The target is a transcriptional regulator of the HxlR family from Sulfobacillus, possibly just one domain of it, and the starting design is a 69-residue minibinder with three helices.

Target sequence: MESWRDVTCPIQRTAMLFADVYIIMILRDLATGQKRFTELQQAGINPRILSQRLKMLTREGVISRTRFVEKPPRVEYALTPKGLALMPILDALKTFGEKYLPLDDNASSSSSS

Starting design: MSRVEQLRRRLIRIYARRIRRQQPSEGVDAEVEEILRAFSPRELESLARWYIRNNDNEDARELRAILDQ

Predicted complex (target, then binder):
């Protein structure tokens, strides 16, 4: 995942950024607003993996990490403008999932739809 | 002004303000506007619903009112 910078095809470069379901889950959650680490962890992502993915997304300029001065200090993650530009891709993923990967259980109204 | 353009204008204001609070820089407003101007009506509606889901503030209530038109 470290070499998208050497890839000529822009679709492939974008896919390498999204190659991990945890990236998609993080971006989905941040679409609703800024989150703390523990709020993002509620999606069930292992904290070590979550930390690694947040660092990568910050390094790539997709999200921002901001430390607010208060007691105790608060750290929040949020989409940057570059991250906001990815939202149509998430919408396309949602639309596909709703149409072609439907759930059978009526009790799952809280699913990704 | 159309329902879609009401959504676009509100979302531009919301996200530009949010991003500026996190990382103040010149050009954030223009960058957010350029991005959201390219969104389709469905993409704007989807973004508005995502915002409403996790926020309980005046902006969320205004977006809900526009969606309910």
């Amino acid at each position: 995942m470290e070499s998208w910078r050497d890839v000529t095809c822009p679709i492939q470069r974008t896919a390498m950024l999204f190659a991990d379901v945890y990236i998609i889950m993080i971006l989905r959650d941040l679409a609703t607003g800024q989150k703390r680490f523990t709020e993002l962890q509620q999606a069930g992502i292992n904290p070590r993996i979550l930390s690694q993915r947040l660092k990568m997304l910050t390094r790539e300029g997709v999200i921002s990490r901001t430390r607010f001065v208060e007691k105790p200090p608060r750290v929040e993650y949020a989409l940057t403008p570059k991250g906001l530009a990815l939202m149509p891709i998430l919408d396309a993923l949602k639309t596909f999932g709703e149409k072609y990967l439907p759930l059978d259980d009526n009790a799952s109204s809280s699913s990704s739809s | 002004m159309s329902r879609v353009e009401q959504l676009r204008r509100r979302l531009i204001r919301i996200y530009a303000r949010r991003i500026r609070r996190q990382q103040p820089s010149e050009g954030v407003d223009a960058e957010v506007e350029e991005i959201l101007r390219a969104f389709s009506p469905r993409e704007l509606e989807s973004l508005a619903r995502w915002y409403i889901r996790n926020n309980d503030n005046e902006d969320a209530r205004e977006l809900r009112a526009i969606l309910d038109q």

The binder's helix 1 reaches the target's strands around Thr66 and Ala78. Helix 2 and the following loop lie against the target helix carrying Pro81, Leu84 and Pro88, while helix 3 runs from the target's Asp91 across to Ala31 and Thr32.

Each mutant makes one swap in the parent, the best design so far. All structures and outcomes here are predictions from a structural model, and none has been checked by measurement.

## V32M in helix 2

For binding, is V32M an improvement or a regression on the parent?

Prediction: A regression. The binder's Val32 only grazes the target's Pro81 and Leu84. With methionine, the model finds no reliable placement for the binder, so the new contacts are unknown. A longer side chain may simply have no room here.

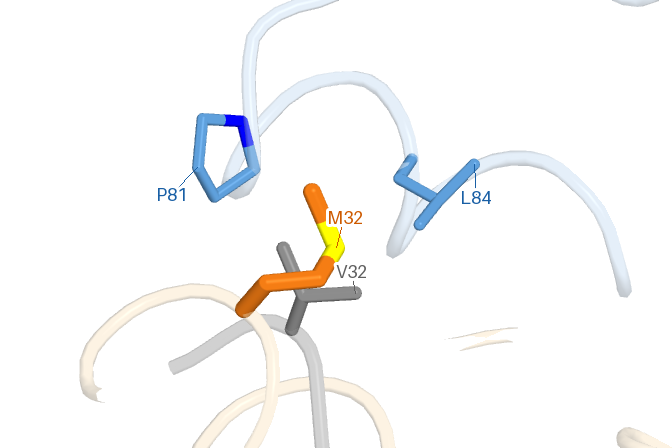
V32M near the target's Pro81 and Leu84, with the old side chain in gray, the new one in orange and target residues in blue. Each close-up shows one of several predicted models, with close polar atoms joined by dashes; the text follows the consensus of the predictions, so the two can differ.

## R53Y in helix 3

How should the R53Y mutant rank against the parent in binding?

Prediction: Level with it. Neither arginine nor tyrosine at binder position 53 keeps a steady hold on the target. Elsewhere, the binder's Gln23 meets the target's Thr80, to no evident benefit. The parent stays.

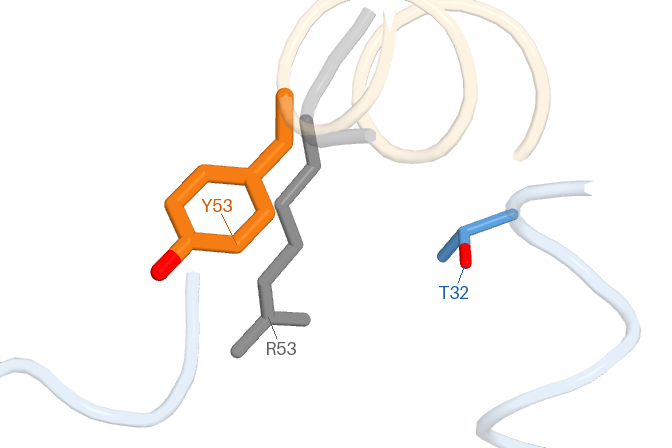
R53Y, shown with the target's Thr32.

## Q22H in helix 1

Is the Q22H mutant a stronger binder than the parent?

Prediction: Yes, stronger. The binder's Gln22 makes backbone and side-chain hydrogen bonds to the target's Thr66 and rests on Ala78. Histidine keeps the backbone bond, hydrogen-bonds to Glu76, and lies against Gln34, Thr66, Phe68 and Ala78. The binder's Arg21 also reaches Phe68, while its Gln23 leaves Ser64. Histidine may fit this partly polar surface better than the long, flexible glutamine does. Q22H is carried forward.

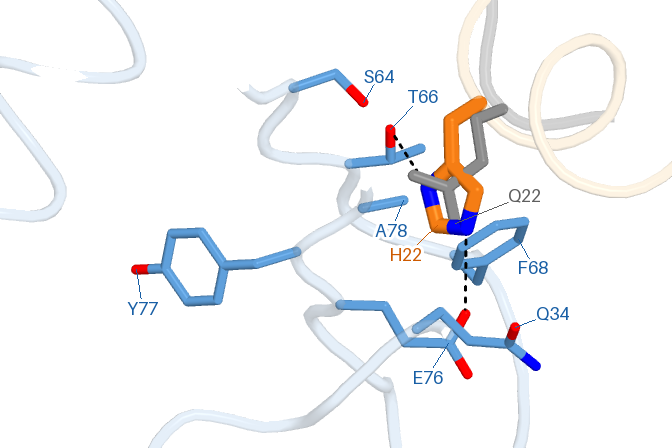
Q22H among the target's Gln34, Thr66, Phe68, Glu76 and Ala78.

## I19L in helix 1

Does I19L give the binder better affinity than the parent has?

Prediction: No, poorer affinity. Isoleucine and leucine both sit against the target's Thr80 and Pro81. In the mutant, the binder's Trp50 gains contact with Arg28, and its Arg53 comes near the target's Lys94, another positive charge. That repulsion or leucine's different branching could be responsible, but the contacts don't settle it.

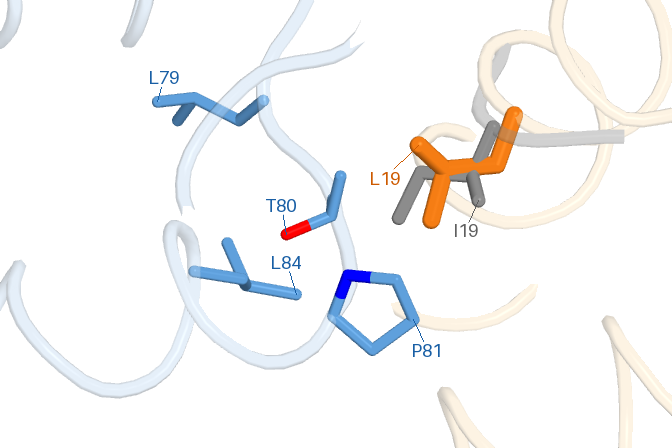
I19L beside the target's Leu79, Thr80, Pro81 and Leu84.

## I35L in helix 2

Does the I35L mutant retain, exceed or fall short of the parent's binding?

Prediction: It falls short. The binder's Ile35 covers the target's Pro81, Leu84 and Ala85, and leucine lets go of Pro81. The binder's Leu36 also comes off Leu84, and its Arg42 loses both a salt bridge to Asp91 and a hydrogen bond to Thr95. Moving a single branch point seems enough to disturb the fit along this target helix.

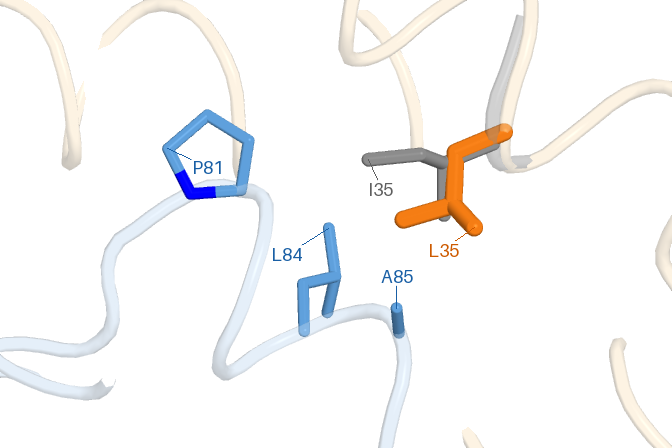
I35L against the target's Pro81, Leu84 and Ala85.

## E43T in helix 3

Which binds the target more tightly, the E43T mutant or the parent?

Prediction: The mutant. The binder's Glu43 rests on the target's Pro88, but in the starting design it also brings a negative charge close to Asp91. Threonine keeps the Pro88 contact and hydrogen-bonds to Asp91. Putting a compact, neutral side chain beside that acid is the likely benefit. E43T joins Q22H in the parent.

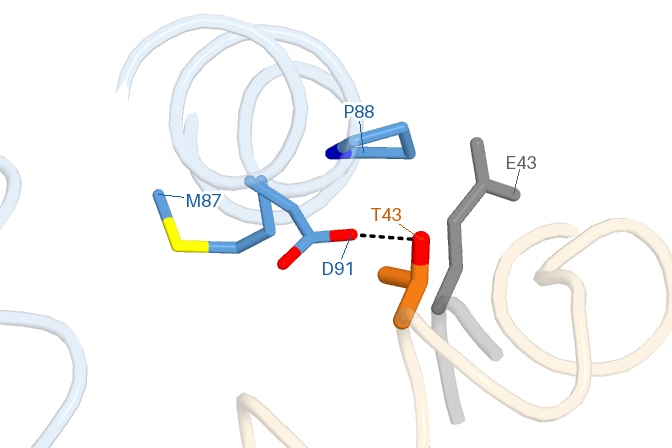
E43T near the target's Met87, Pro88 and Asp91.

## F39H in the loop after helix 2

Does F39H count as an improvement or a regression in binding?

Prediction: A regression. The binder's Phe39 lies on the target's Met87 and Pro88. Histidine stays on Pro88 and hydrogen-bonds to the backbone of Leu84, but gives up Met87. The new bond probably cannot repay the loss of a larger, greasier ring on this nonpolar patch.

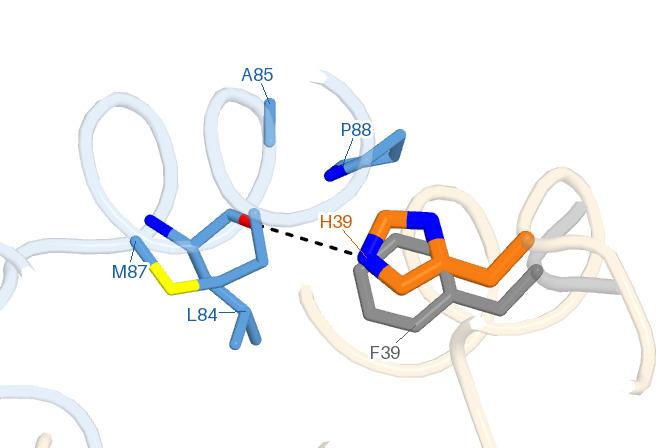
F39H over the target's Leu84, Ala85, Met87 and Pro88.

## H22N in helix 1

Where does the H22N mutant rank in binding, relative to the parent?

Prediction: Level with it. Asparagine drops histidine's contacts with the target's Gln34, Phe68 and Glu76. It keeps Ala78 and the backbone bond to Thr66, and adds a side-chain bond to Thr66. A ring is apparently optional here, although the contacts don't explain why asparagine matches histidine when the similar glutamine did not. His22 stays.

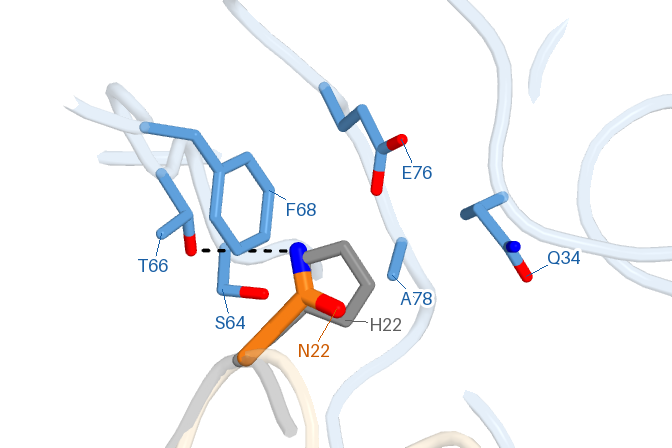
H22N with the target's Gln34, Thr66, Phe68, Glu76 and Ala78.

## F39W in the loop after helix 2

Does F39W make a stronger binder than the parent?

Prediction: No, an equivalent one. Tryptophan covers the target's Met87 and Pro88, as phenylalanine does, and extends to Leu84. Meanwhile, the binder's Trp50 trades Ala31 and Leu90 for Thr32 and Arg28, hydrogen-bonding to the latter's backbone. Together with F39H, this suggests that a large hydrophobic ring suits the spot, with no net reward for extra bulk. Phe39 stays.

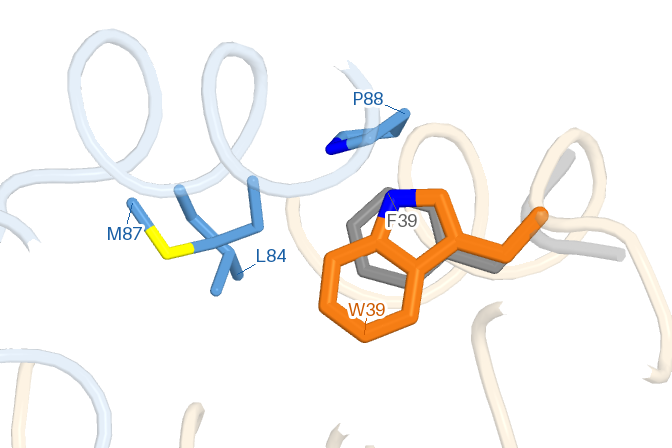
F39W over the target's Leu84, Met87 and Pro88.

## R18I in helix 1

Does the R18I mutant have better affinity for the target than the parent?

Prediction: Yes, better affinity. The binder's Arg18 leans on the target's Gly33, whereas isoleucine only brushes Gly33, Gln34 and Ala78. Next door, the binder's Ile19 gains contact with Thr80. Such light contacts explain little, though shedding a long, charged side chain may let helix 1 settle more comfortably. R18I is carried forward with Q22H+E43T.

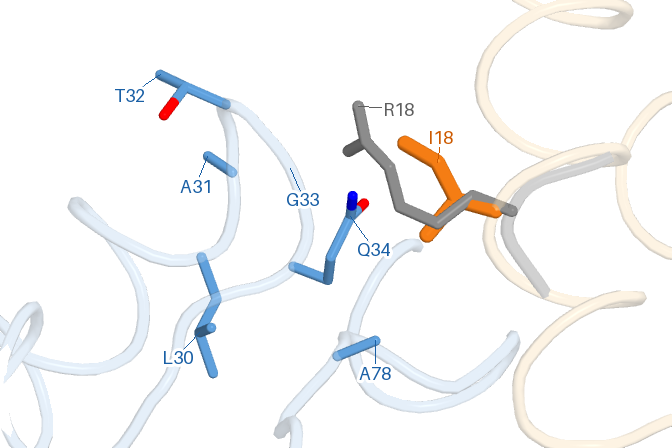
R18I near the target's Gly33, Gln34 and Ala78.

## Y15V in helix 1

Does Y15V retain the parent's binding, exceed it or fall short?

Prediction: It falls short. The binder's Tyr15 hydrogen-bonds to the backbone of the target's Ala31 and touches both Ala31 and Leu84. Valine keeps only Leu84. The binder's Ile19 also slips off Thr80, and fresh contacts from its His22, Phe39 and Leu47 do not make up the difference. Valine's branching close to the backbone is a poor fit for helices, which may contribute.

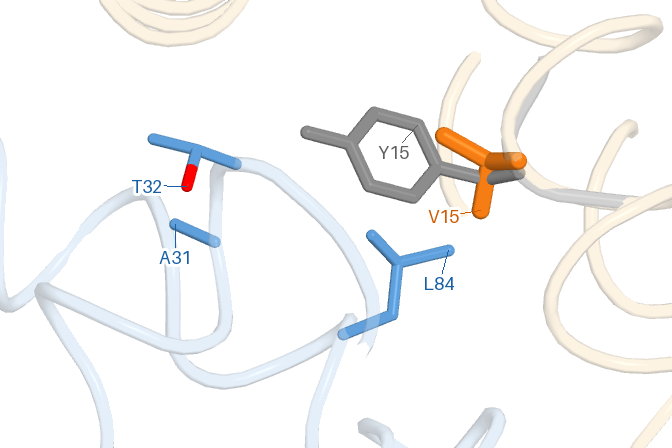
Y15V with the target's Ala31, Thr32 and Leu84.

## T43I in helix 3

Between the T43I mutant and the parent, which binds more tightly?

Prediction: Neither; they look equivalent. Isoleucine cannot make threonine's side-chain hydrogen bond to the target's Asp91, yet it nestles against both Pro88 and Asp91. That bond therefore looks replaceable, and what the two residues share, a compact, branched shape with no charge, may matter more. Thr43 stays.

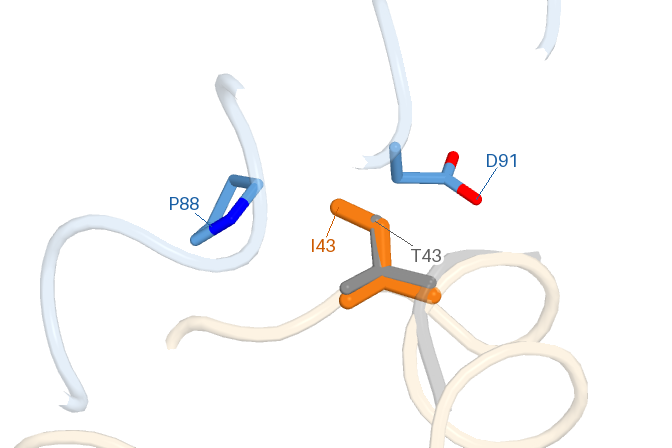
T43I beside the target's Pro88 and Asp91.

## H22F in helix 1

In binding terms, is H22F an improvement or a regression?

Prediction: Neither; it performs on par. Phenylalanine loses histidine's hydrogen bonds to the target's Thr66 and Glu76, but spreads over Gln34, Ser64, Thr66, Phe68, Glu76, Tyr77 and Ala78. Broader coverage appears to offset the missing bonds, so this surface accepts quite different chemistries. The parent keeps His22.

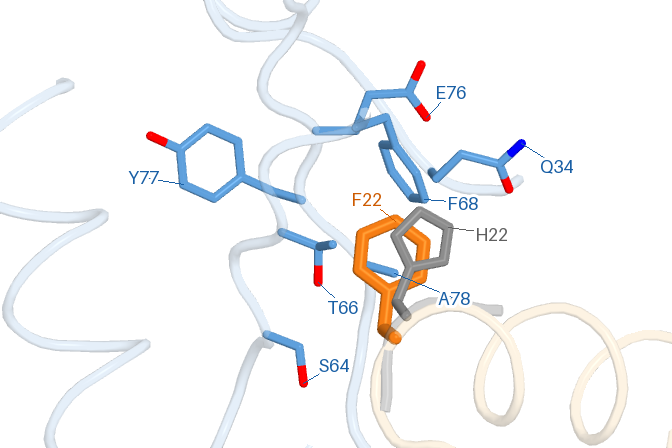
H22F among the target's Gln34, Ser64, Thr66, Phe68, Glu76, Tyr77 and Ala78.

## Y15N in helix 1

How does the Y15N mutant rank against the parent as a binder?

Prediction: Level with it. Like valine, asparagine keeps the target's Leu84 and loses tyrosine's contact and hydrogen bond with Ala31. The missing bond alone therefore cannot account for valine's setback. Asparagine leaves the binder's Ile19 on Thr80, which might matter, but the cause remains uncertain. Tyr15 stays.

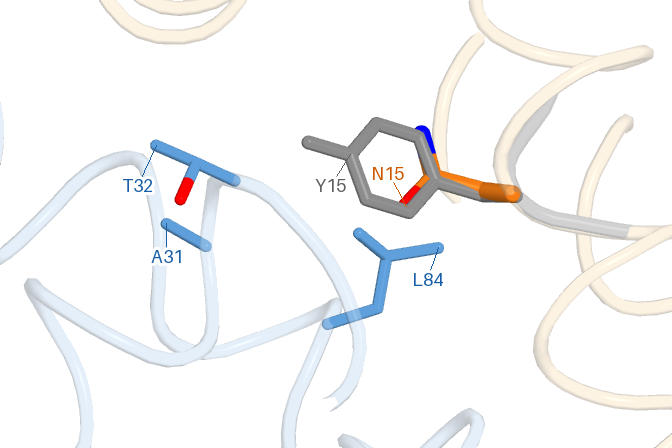
Y15N with the target's Ala31, Thr32 and Leu84.

## S46T in helix 3

Is the S46T mutant stronger than the parent at binding the target?

Prediction: Yes, stronger. The binder's Ser46 hydrogen-bonds to the target's Asp91. Threonine preserves that bond and also presses against Asp91 and Lys94, while the binder's Thr43 gains a backbone hydrogen bond to Asp91. The added methyl group probably fills a small gap without sacrificing the hydroxyl. The parent becomes R18I+Q22H+E43T+S46T.

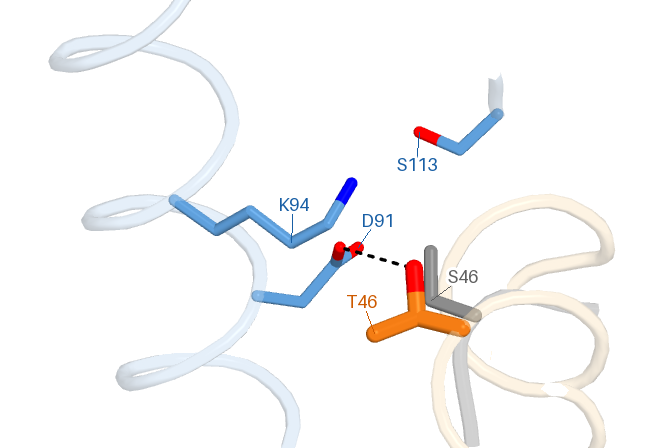
S46T next to the target's Asp91 and Lys94.

## T43D in helix 3

Does T43D improve on the parent's affinity for the target?

Prediction: No, affinity is poorer. Aspartate still touches the target's Pro88, but replaces threonine's hydrogen bonds to Asp91 with a neighboring negative charge. Farther along helix 3, the binder's Thr46, Leu47 and Trp50 lose contact with Lys94, Met87 and Arg28, respectively. As with the original glutamate, repulsion between acids is the likely problem.

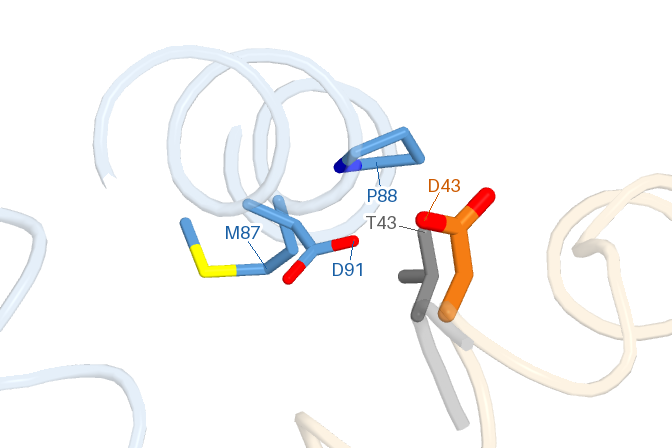
T43D near the target's Met87, Pro88 and Asp91.

## R53I in helix 3

Does the R53I mutant exceed, retain or fall short of the parent's binding?

Prediction: It retains it. Isoleucine at binder position 53 makes no lasting contact with the target, just like arginine and tyrosine. The position seems to lie outside the working interface, and Arg53 stays.

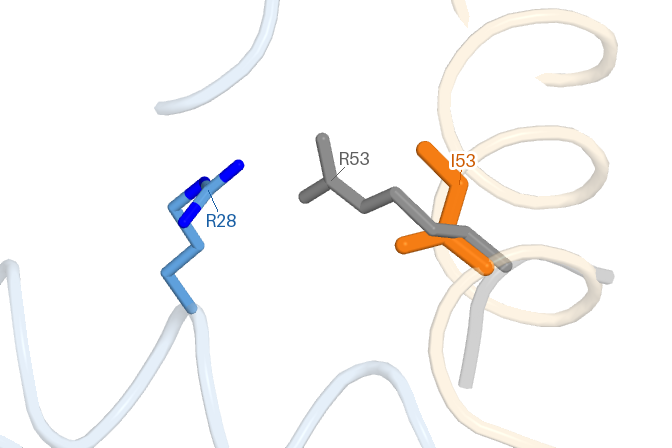
R53I, shown with the target's Arg28.

## T43F in helix 3

Which is the tighter binder, the T43F mutant or the parent?

Prediction: The parent. Phenylalanine touches the target's Met87 as well as Pro88 and Asp91, but loses threonine's hydrogen bonds. The binder's Thr46 also parts from Asp91, and its Leu47 from Met87. Since isoleucine was tolerated without a hydroxyl, the ring's bulk is the likelier culprit, perhaps crowding its neighbors away from the target.

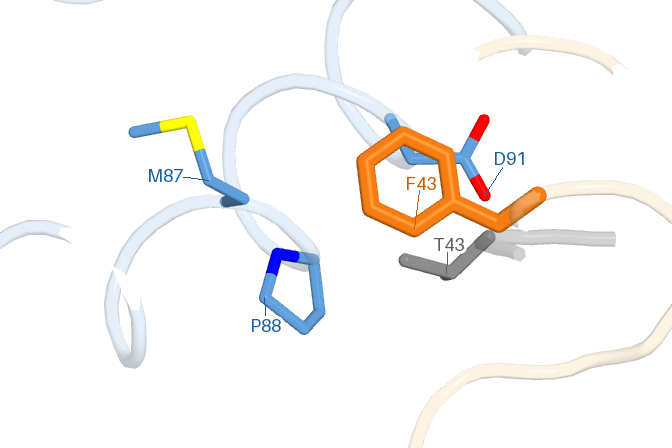
T43F against the target's Met87, Pro88 and Asp91.

## What this target wants from a binder

The best design overall is R18I+Q22H+E43T+S46T. It is predicted to bind far better than the starting design, and its interface is modelled with confidence.

Final design: MSRVEQLRRRLIRIYARIIRRHQPSEGVDAEVEEILRAFSPRTLETLARWYIRNNDNEDARELRAILDQ

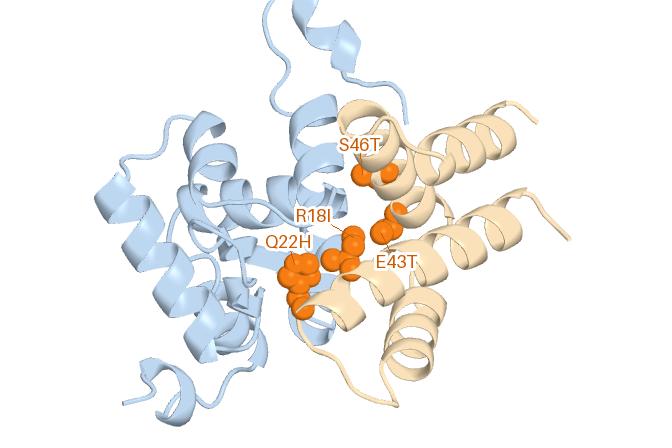
The whole final complex, with the target in pale blue, the binder in pale orange and the side chains changed from the start as orange spheres.

The predictions favor a closely fitted hydrophobic center over the target's Pro81, Leu84, Ala85, Met87 and Pro88. On the binder, that means isoleucine over leucine at 19 and 35, valine over methionine at 32, and phenylalanine or tryptophan over histidine at 39.

Around the target's Asp91, they favor compact, neutral side chains: threonine or isoleucine at binder position 43, and threonine at 46. The binder's Arg42 supplies a salt bridge to Asp91 and its Trp50 lies across Arg28, Ala31, Leu90 and Lys94, though neither was swapped.

Elsewhere the predictions leave more freedom. Histidine, asparagine and phenylalanine serve about equally at binder position 22, tyrosine and asparagine both work at 15, and isoleucine is preferred to arginine at 18. Position 53 makes little difference. What they warn against is valine at 15, an acid or a bulky ring at 43, and assuming that similar hydrophobic side chains are interchangeable in the center.